# Substitutions in a minibinder against single-stranded DNA-binding protein

The target was single-stranded DNA-binding protein, possibly just one domain of it.

Target sequence: MGIQVEFNPDLALRDISEFKKGNRKVEECIPENLEAGKAYPFFKKDQRNYWLFGEIPLLQTKGNGVLSRPRASIVMLEATHFLVDGEVYTRGKYKVVEVFRDNKIYFEGLDRVGSKNF

Starting binder sequence: GIRISFSRKNPNVFDIRAYDADTGEVYASKEFRFDEDYSSRESREKNREILYEAIQFILELIRELSRQ

Modelled complex:
Amino acid sequence: MGIQVEFNPDLALRDISEFKKGNRKVEECIPENLEAGKAYPFFKKDQRNYWLFGEIPLLQTKGNGVLSRPRASIVMLEATHFLVDGEVYTRGKYKVVEVFRDNKIYFEGLDRVGSKNF
Amino acid sequence: GIRISFSRKNPNVFDIRAYDADTGEVYASKEFRFDEDYSSRESREKNREILYEAIQFILELIRELSRQ
């Protein structure tokens, strides 16, 4: 039994190349040329509960078992849960606070702490 | 490369550390201890604050390590 958390501590999205290849919607990906101060839409599978007033990392992920790359810090502006054919999804908008420089930092995601412990 | 990762000491205690994956050098490490009792509002609120603190620690690490 591990740590129980009430909310997702980060937003993890795919590289924009997955949209360009036709594998993902554009809102499932990190936009090209992120800019501090701008807001962007996002779309995620499952019910995600985000902080709406805290600064969290935006992570570029390749999926399960692969380390993520930090791209930016963001503030979540809105998040809405909805159903399609019995499946829950989350959509909303985030505002970029700071865009991180391209670096060789890899991150094991905060949701591993929470999800492993549920 | 540099890796930010978690090391689990027991069910409610984690170290978050930044280290060089090639040499093993640890650049930073901090322990976060969560309350195992999830039954009270007070304990859940405390754990939420600890999680936020851990997120802020991670964000600051990324900033520091990105500056070189």
């Amino acid at each position: 039994m591990g740590i129980q958390v009430e909310f997702n501590p980060d937003l993890a999205l795919r590289d924009i190349s997955e949209f360009k290849k036709g594998n993902r919607k554009v809102e499932e990906c990190i936009p090209e040329n992120l800019e501090a101060g701008k807001a962007y839409p996002f779309f995620k599978k499952d019910q995600r509960n985000y902080w709406l007033f805290g600064e969290i990392p935006l992570l570029q992920t390749k999926g399960n078992g692969v380390l993520s790359r930090p791209r930016a810090s963001i503030v979540m502006l809105e998040a809405t849960h909805f159903l399609v054919d019995g499946e829950v999804y989350t959509r909303g908008k985030y505002k970029v606070v700071e865009v991180f420089r391209d670096n060789k930092i890899y991150f094991e995601g905060l949701d591993r702490v929470g999800s492993k412990n549920f | 490369g540099i890796r930010i990762s978690f090391s689990r000491k027991n069910p409610n205690v984690f170290d978050i550390r930044a280290y060089d994956a090639d040499t093993g050098e640890v650049y930073a490490s901090k322990e976060f201890r969560f309350d195992e009792d999830y039954s009270s509002r007070e304990s859940r609120e405390k754990n939420r604050e600890i999680l936020y603190e851990a997120i802020q620690f991670i964000l600051e690490l990324i900033r520091e390590l990105s500056r070189q």

Every structure and outcome below reflects how a predictive model saw the interface, and none was measured in a laboratory.

Round 1. The starting binder, the first parent, received R3→E, I4→Q and Y38→R. Predicted binding was weaker. In the parent's first strand, R3 lay against target L67, while I4 touched target I105 and F107 and made backbone hydrogen bonds to target Y106 and E108. Loop residue Y38 met target I3 and Q4. The variant could not be placed reliably, but a polar glutamine plausibly suited the hydrophobic site of I4 poorly.

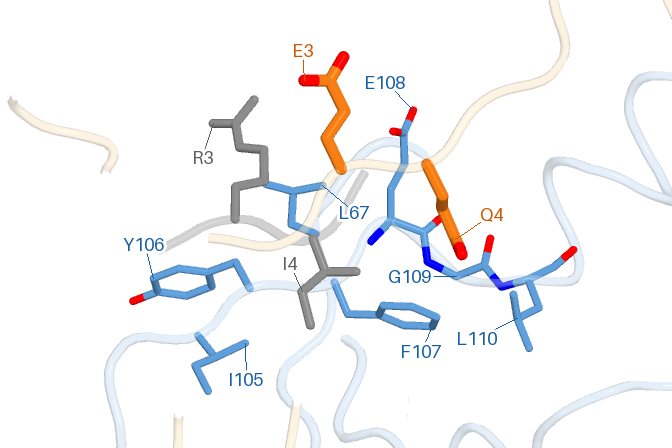
I4→Q and R3→E near target L67 and I105 to L110, with the variant overlaid on the parent's pose (old side chains gray, new ones orange, target blue). The close-ups each come from a single predicted structure, whose polar contacts are dashed; the discussion ignores those that don't recur across predictions.

Round 2. R3→S and I4→T in the first strand were combined with Y52→P and L59→P in the helix. The modelled interaction became much weaker, and no dependable pose emerged. Binder Y52 had rested on target W51 and G54, and binder L59 on target E55, I56, P57 and S73. Proline cannot donate a backbone hydrogen bond, so two of them may have disrupted the helix.

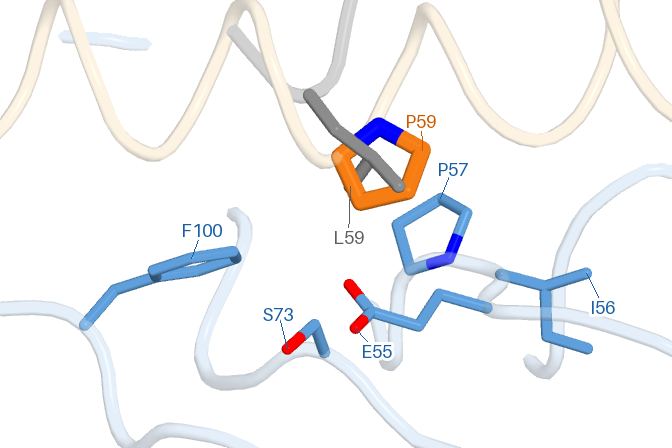
L59→P beside target E55, I56, P57, S73 and F100.

Round 3. Four helix substitutions, R48→K, L51→I, I58→T and L59→A, were together predicted to be harmful. The parent's R48 had formed a salt bridge with target E6, its L51 touched target V5, F7 and P9, and its I58 met target F107. Shortening positions 58 and 59 together may have removed too much nonpolar surface, although the variant's pose was too uncertain to tell.

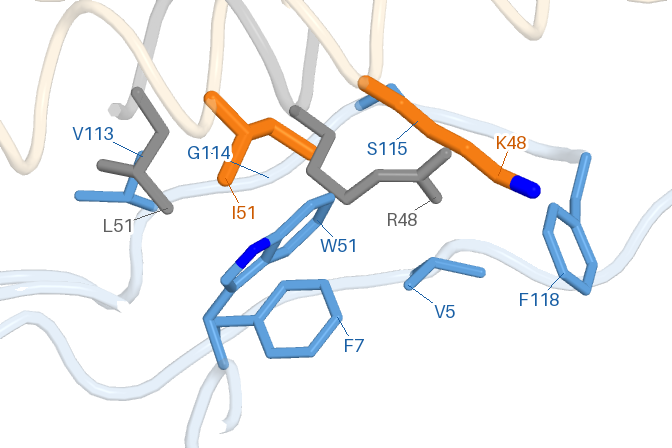
L51→I and R48→K near target V5, F7, W51 and F118.

Round 4. With Y38→N in the loop and L51→S and Y52→Q in the helix, predicted binding was essentially unchanged. Binder N38 kept no lasting contact, S51 only grazed the target, and Q52 still reached target W51. Meanwhile binder F6, F14 and A54 picked up target F118, which may have offset the lost hydrophobic contacts. The parent was retained.

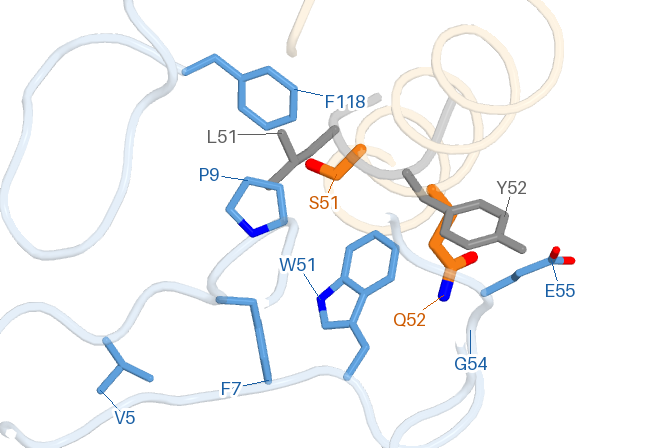
L51→S and Y52→Q near target V5, F7, P9, W51 and F118.

Round 5. I4→V, Y52→F and L65→N were predicted to be harmless, though no better than the parent, which stayed. Binder V4 lost target I105 but kept target F107 and the backbone pairing, as befits a branched, strand-favoring residue. In the helix, F52 still met target W51 and N65 still met target I105. The main contacts thus survived, probably explaining the tolerance.

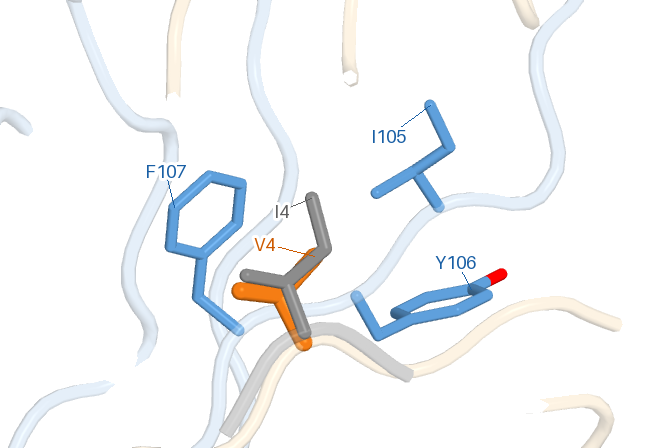
I4→V beside target I105, Y106 and F107.

Round 6. R8→K, Y38→E and L59→Q left predicted binding about the same, and were not adopted. Strand position 8 made only glancing contacts before and after, and binder E38 hydrogen-bonded to target Q4. Binder Q59 preserved the leucine's contacts with target E55, I56 and P57, adding hydrogen bonds to target S73 and the E55 backbone. This partly polar site apparently accepted an amide of similar length.

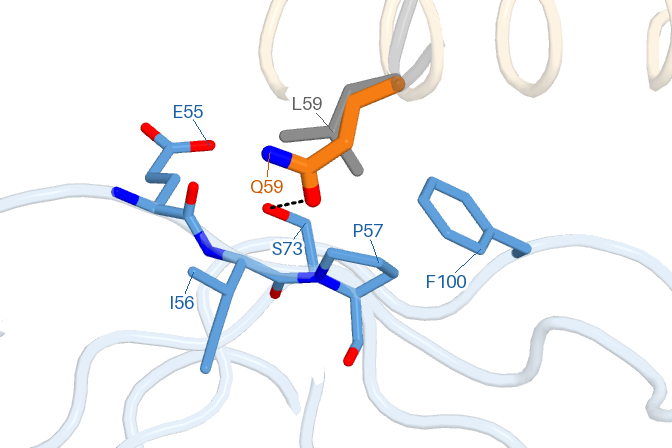
L59→Q among target E55, I56, P57, S73 and F100.

Round 7. When I2→L, N12→H and Y52→K were introduced, predicted binding improved. Binder L2 kept target I105 and the backbone bond to target Y106, but lost the one to target K104. Loop residue H12 brushed target I3, as the asparagine had. Binder K52 lay against target W51, a ring that suits lysine's long, charged side chain. No contact was gained, so the benefit went unexplained. This variant became the parent.

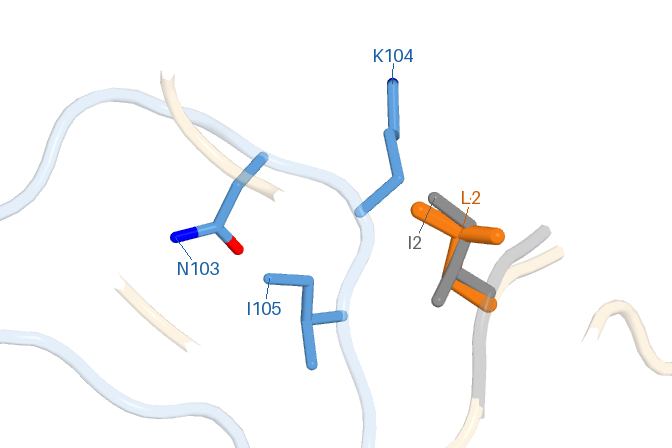
I2→L beside target N103, K104 and I105.

Round 8. F14→L in the second strand was paired with R48→Q and I58→T in the helix. The modelled interaction grew stronger, and all three were carried forward. Binder position 14 exchanged target I3 for F118. Binder Q48 replaced the salt bridge to target E6 with a hydrogen bond and still touched target F7, while T58 retained target F107. The leucine's new hydrophobic partner may have helped, but no substitution was isolated. Evidently I58→T, also present in round 3, was acceptable in this setting.

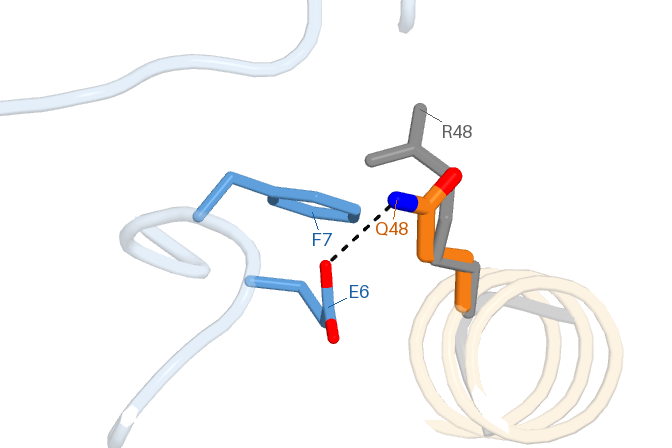
R48→Q beside target E6 and F7.

Round 9. Three tyrosines, R8→Y, R44→Y and S66→Y, sharply reduced predicted binding. Binder R8 had by now settled against target V113 and bonded to the target N117 backbone; Y8 met target K116 and F118 instead. Binder Y44 remained marginal, while Y66, late in the helix, reached target F100, R101 and N103. Yet binder L2 lost target I105, and binder Q48 lost its bond to target E6. The rings may have gained peripheral contacts at the expense of established ones.

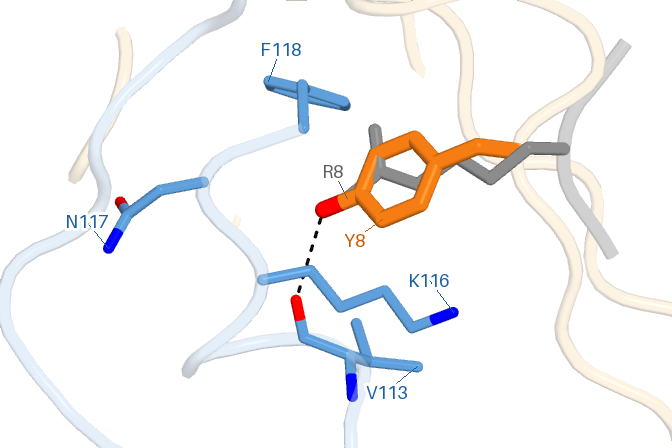
R8→Y near target V113, K116, N117 and F118.

Round 10. F6→M, R8→F and L65→I gave weaker predicted binding. In the first strand, M6 kept target L110 and the backbone bond to target E108, but traded target F107 for P9. Binder F8 turned to target I3 and L110, and I65 stayed on target I105. Binder L2 and I62 also lost target I105 and F107, respectively, suggesting a looser fit around this hydrophobic target strand.

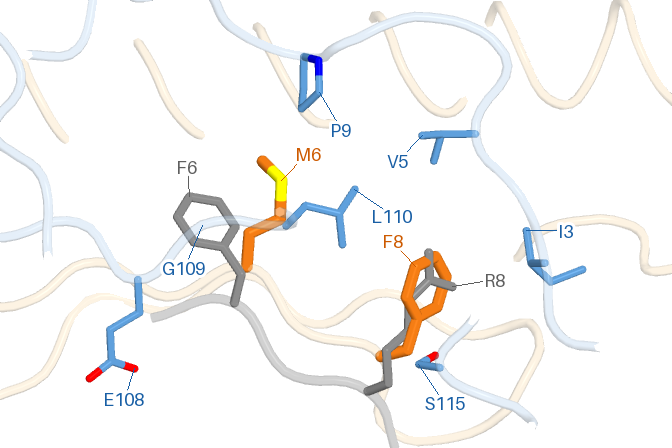
F6→M and R8→F near target I3, V5, P9, E108 and L110.

Round 11. The set Y38→M, L65→R and S66→A was predicted to be harmful. Binder M38 made firmer contact with target Q4, and R65 still lay against target I105. Binder A66 could not reproduce the serine's hydrogen bond to target N103. That loss, or a charge beside the nonpolar target I105, might have been responsible.

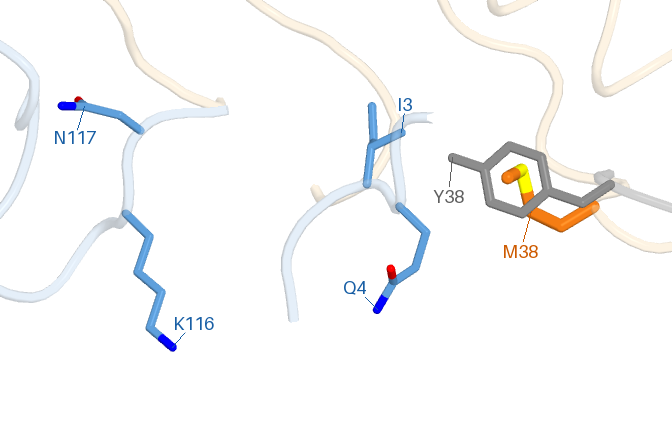
Y38→M near target I3, Q4, K116 and N117.

Round 12. After L2→D, R3→Q and R63→E, predicted binding was far weaker and the binder's position became uncertain. In the parent, L2 covered target I105, R3 lay along target L67 and Y106, and helix residue R63 formed salt bridges with target E55 and E98. The variant would have put one carboxylate against a hydrophobic residue and another beside two acids, both probably unfavorable.

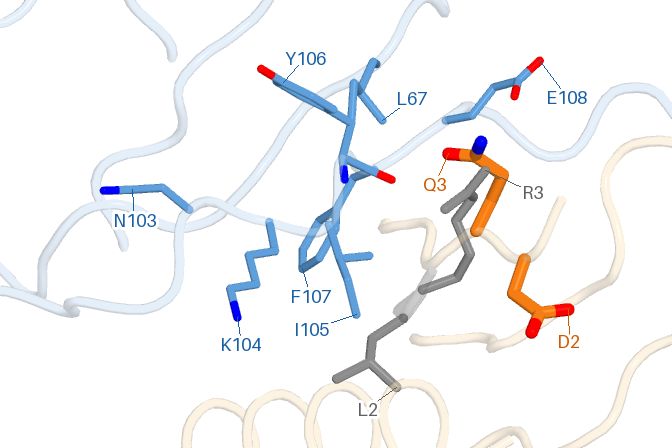
R3→Q and L2→D near target L67 and N103 to E108.

Round 13. S5→D, L51→I and I55→L weakened the modelled interaction. Serine at strand position 5 had only skimmed target E108, and the aspartate brought a like charge close to it. Binder I51 kept target F7 and F118. Binder L55 held target P9 and W51 but lost F7 and I56. Repulsion and a poorer fit in this hydrophobic patch were both plausible causes.

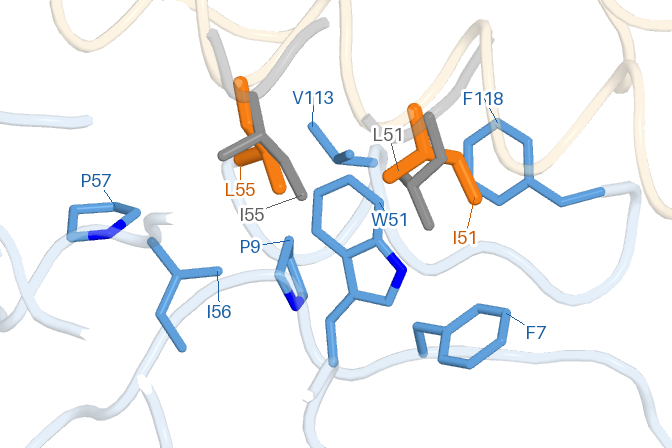
I55→L and L51→I near target F7, P9, W51, I56 and F118.

Round 14. R8→Q accompanied three helix substitutions, I50→V, L51→N and K52→Q. Predicted binding was reduced. Binder Q8 gave up target V113 and N117, and position 50 remained out of contact. Binder N51 and Q52 touched target W51, but positions 51, 52 and 55 all lost target F7, and binder Q48 left target E6. Since polar residues at 51 and 52 were tolerated in round 4, the combined losses seemed a likelier cause than polarity alone.

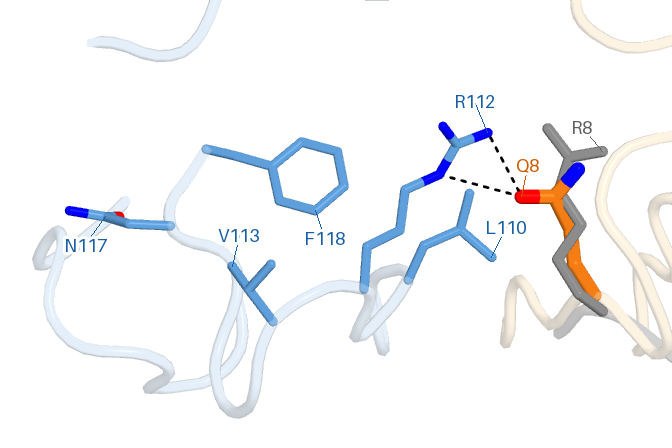
R8→Q near target L110, R112, V113, N117 and F118.

Round 15. With I4→T, F6→I and R44→N, the modelled interaction was weaker. Binder T4 touched target F107 and L110, but the backbone bonds from positions 4 and 6 to target Y106 and E108 disappeared. Binder I6 merely brushed target D111, and N44 contributed little. The first strand appeared to have slipped, perhaps because the smaller side chains no longer anchored it.

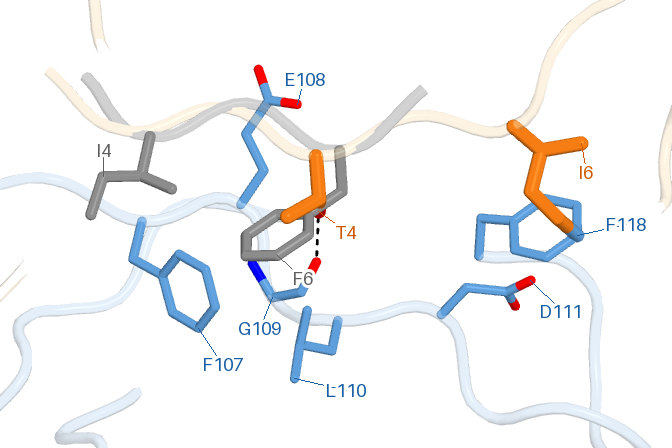
I4→T and F6→I near target F107 to D111, with the parent overlaid on the variant's pose.

Round 16. I4→T, F6→Y and L51→F were predicted to be very harmful. Binder T4 shifted to target G109 and L110, and Y6 to target D111, again without the parent's backbone pairing. In the helix, F51 spread across target V5, F7, P9 and L110. This broader hydrophobic contact apparently could not compensate for the displaced strand, and may have contributed to displacing it.

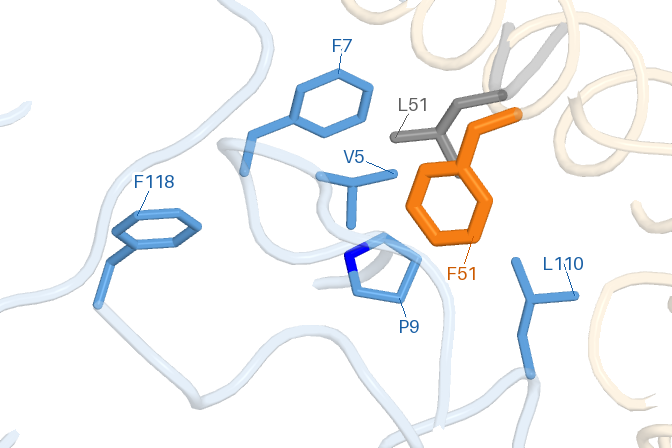
L51→F among target V5, F7, P9, L110 and F118.

Round 17. Three reversions, L2→I, L14→F and K52→Y, were joined by Y38→D. Predicted binding was weaker. Binder I2 regained the backbone bond to target K104 and Y52 regained target G54, while D38 stayed peripheral. However, binder F14 found no stable partner, and binder F6 lost target F107 and its backbone bond to target E108. Those losses may have outweighed the recovered contacts.

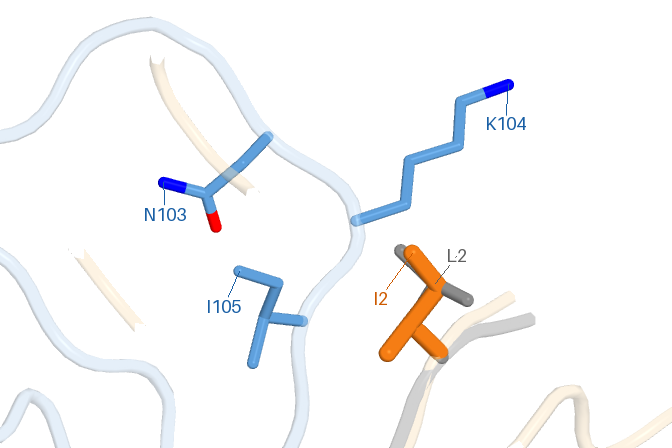
L2→I beside target N103, K104 and I105.

Round 18. L14→Y, I62→Q and R63→M made predicted binding much weaker, leaving no trustworthy pose. The parent's L14 had touched target F118, and its helix residue I62 had nestled among target P70, F100 and F107. Glutamine probably suited that nonpolar pocket badly, and methionine could not replace the arginine's salt bridges to target E55 and E98.

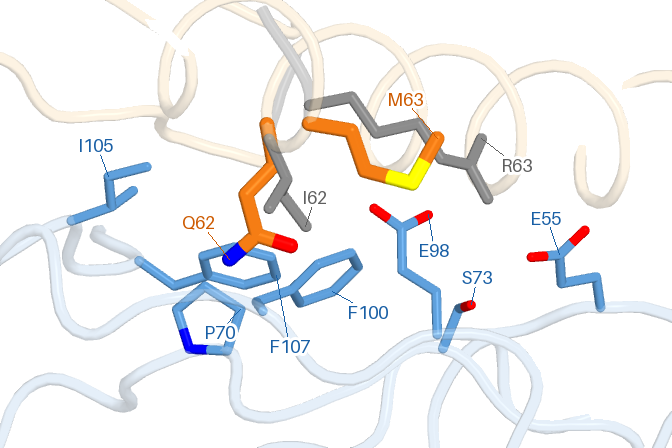
I62→Q and R63→M near target E55, P70, E98, F100 and F107, with the variant overlaid on the parent's pose.

Round 19. R8→P, K9→I, A28→S and Y38→D strengthened the modelled interaction, and all four were kept. Late in the first strand, P8 exchanged target V113 and N117 for G2, I3 and R112, while binder L14 gained target I3 and V113. Binder I9, S28 and D38 had no persistent target contacts. The compact proline may have let these target segments gather around the binder, although its contribution was not isolated.

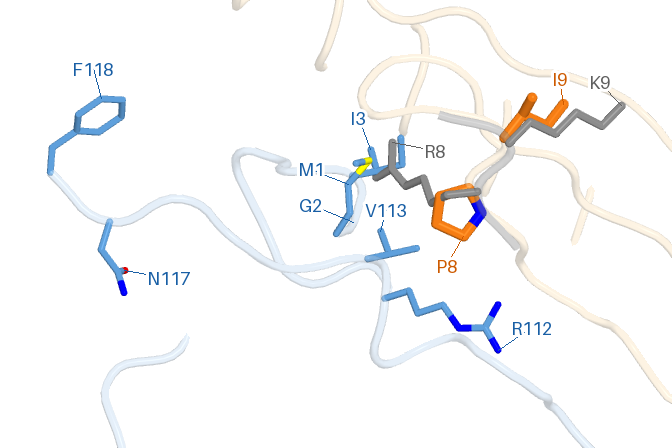
R8→P and K9→I near target M1, G2, I3, R112 and V113.

The best design came from round 19 and combined the substitutions of rounds 7, 8 and 19. Its interface was modelled with confidence, and its predicted binding was far stronger than that of the starting binder.

Final binder sequence: GLRISFSPINPHVLDIRAYDADTGEVYSSKEFRFDEDDSSRESREKNQEILKEAIQFTLELIRELSRQ

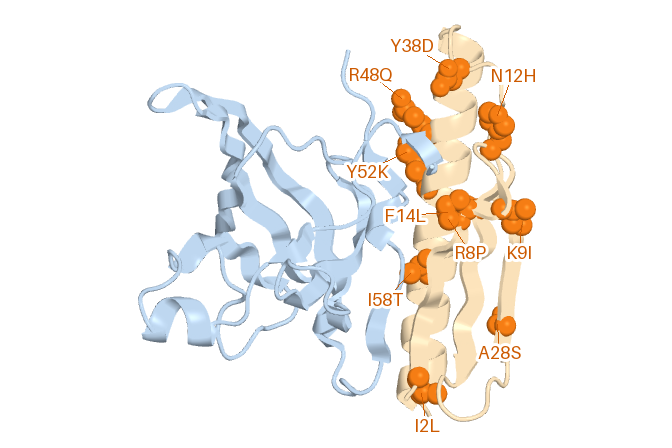
The final complex, with the target pale blue, the binder pale orange and side chains that differ from the start as orange spheres.

Against this target, the predictions favor a binder strand that pairs with the backbone of target Y106 and E108 and presents hydrophobic side chains to target I105, F107 and L110. That means leucine at binder position 2, isoleucine or valine at 4, and phenylalanine at 6. Proline at 8 and leucine at 14, both meeting target I3, belonged to the best combination.

Along the binder's helix, the predictions favor isoleucine at 55 for target F7, P9, W51 and I56, isoleucine at 62 for target P70, F100 and F107, and arginine at 63 for target E55 and E98. There was more latitude elsewhere: glutamine served at 48 and 59, lysine at 52 and threonine at 58, and the loop contacts at 38 were dispensable.

The predictions argue against polar residues at binder positions 2, 4 and 62, acids facing target E55, E98 or E108, prolines within the helix, and aromatic rings at position 8. Because substitutions always came in groups, these preferences remain inferences from combinations.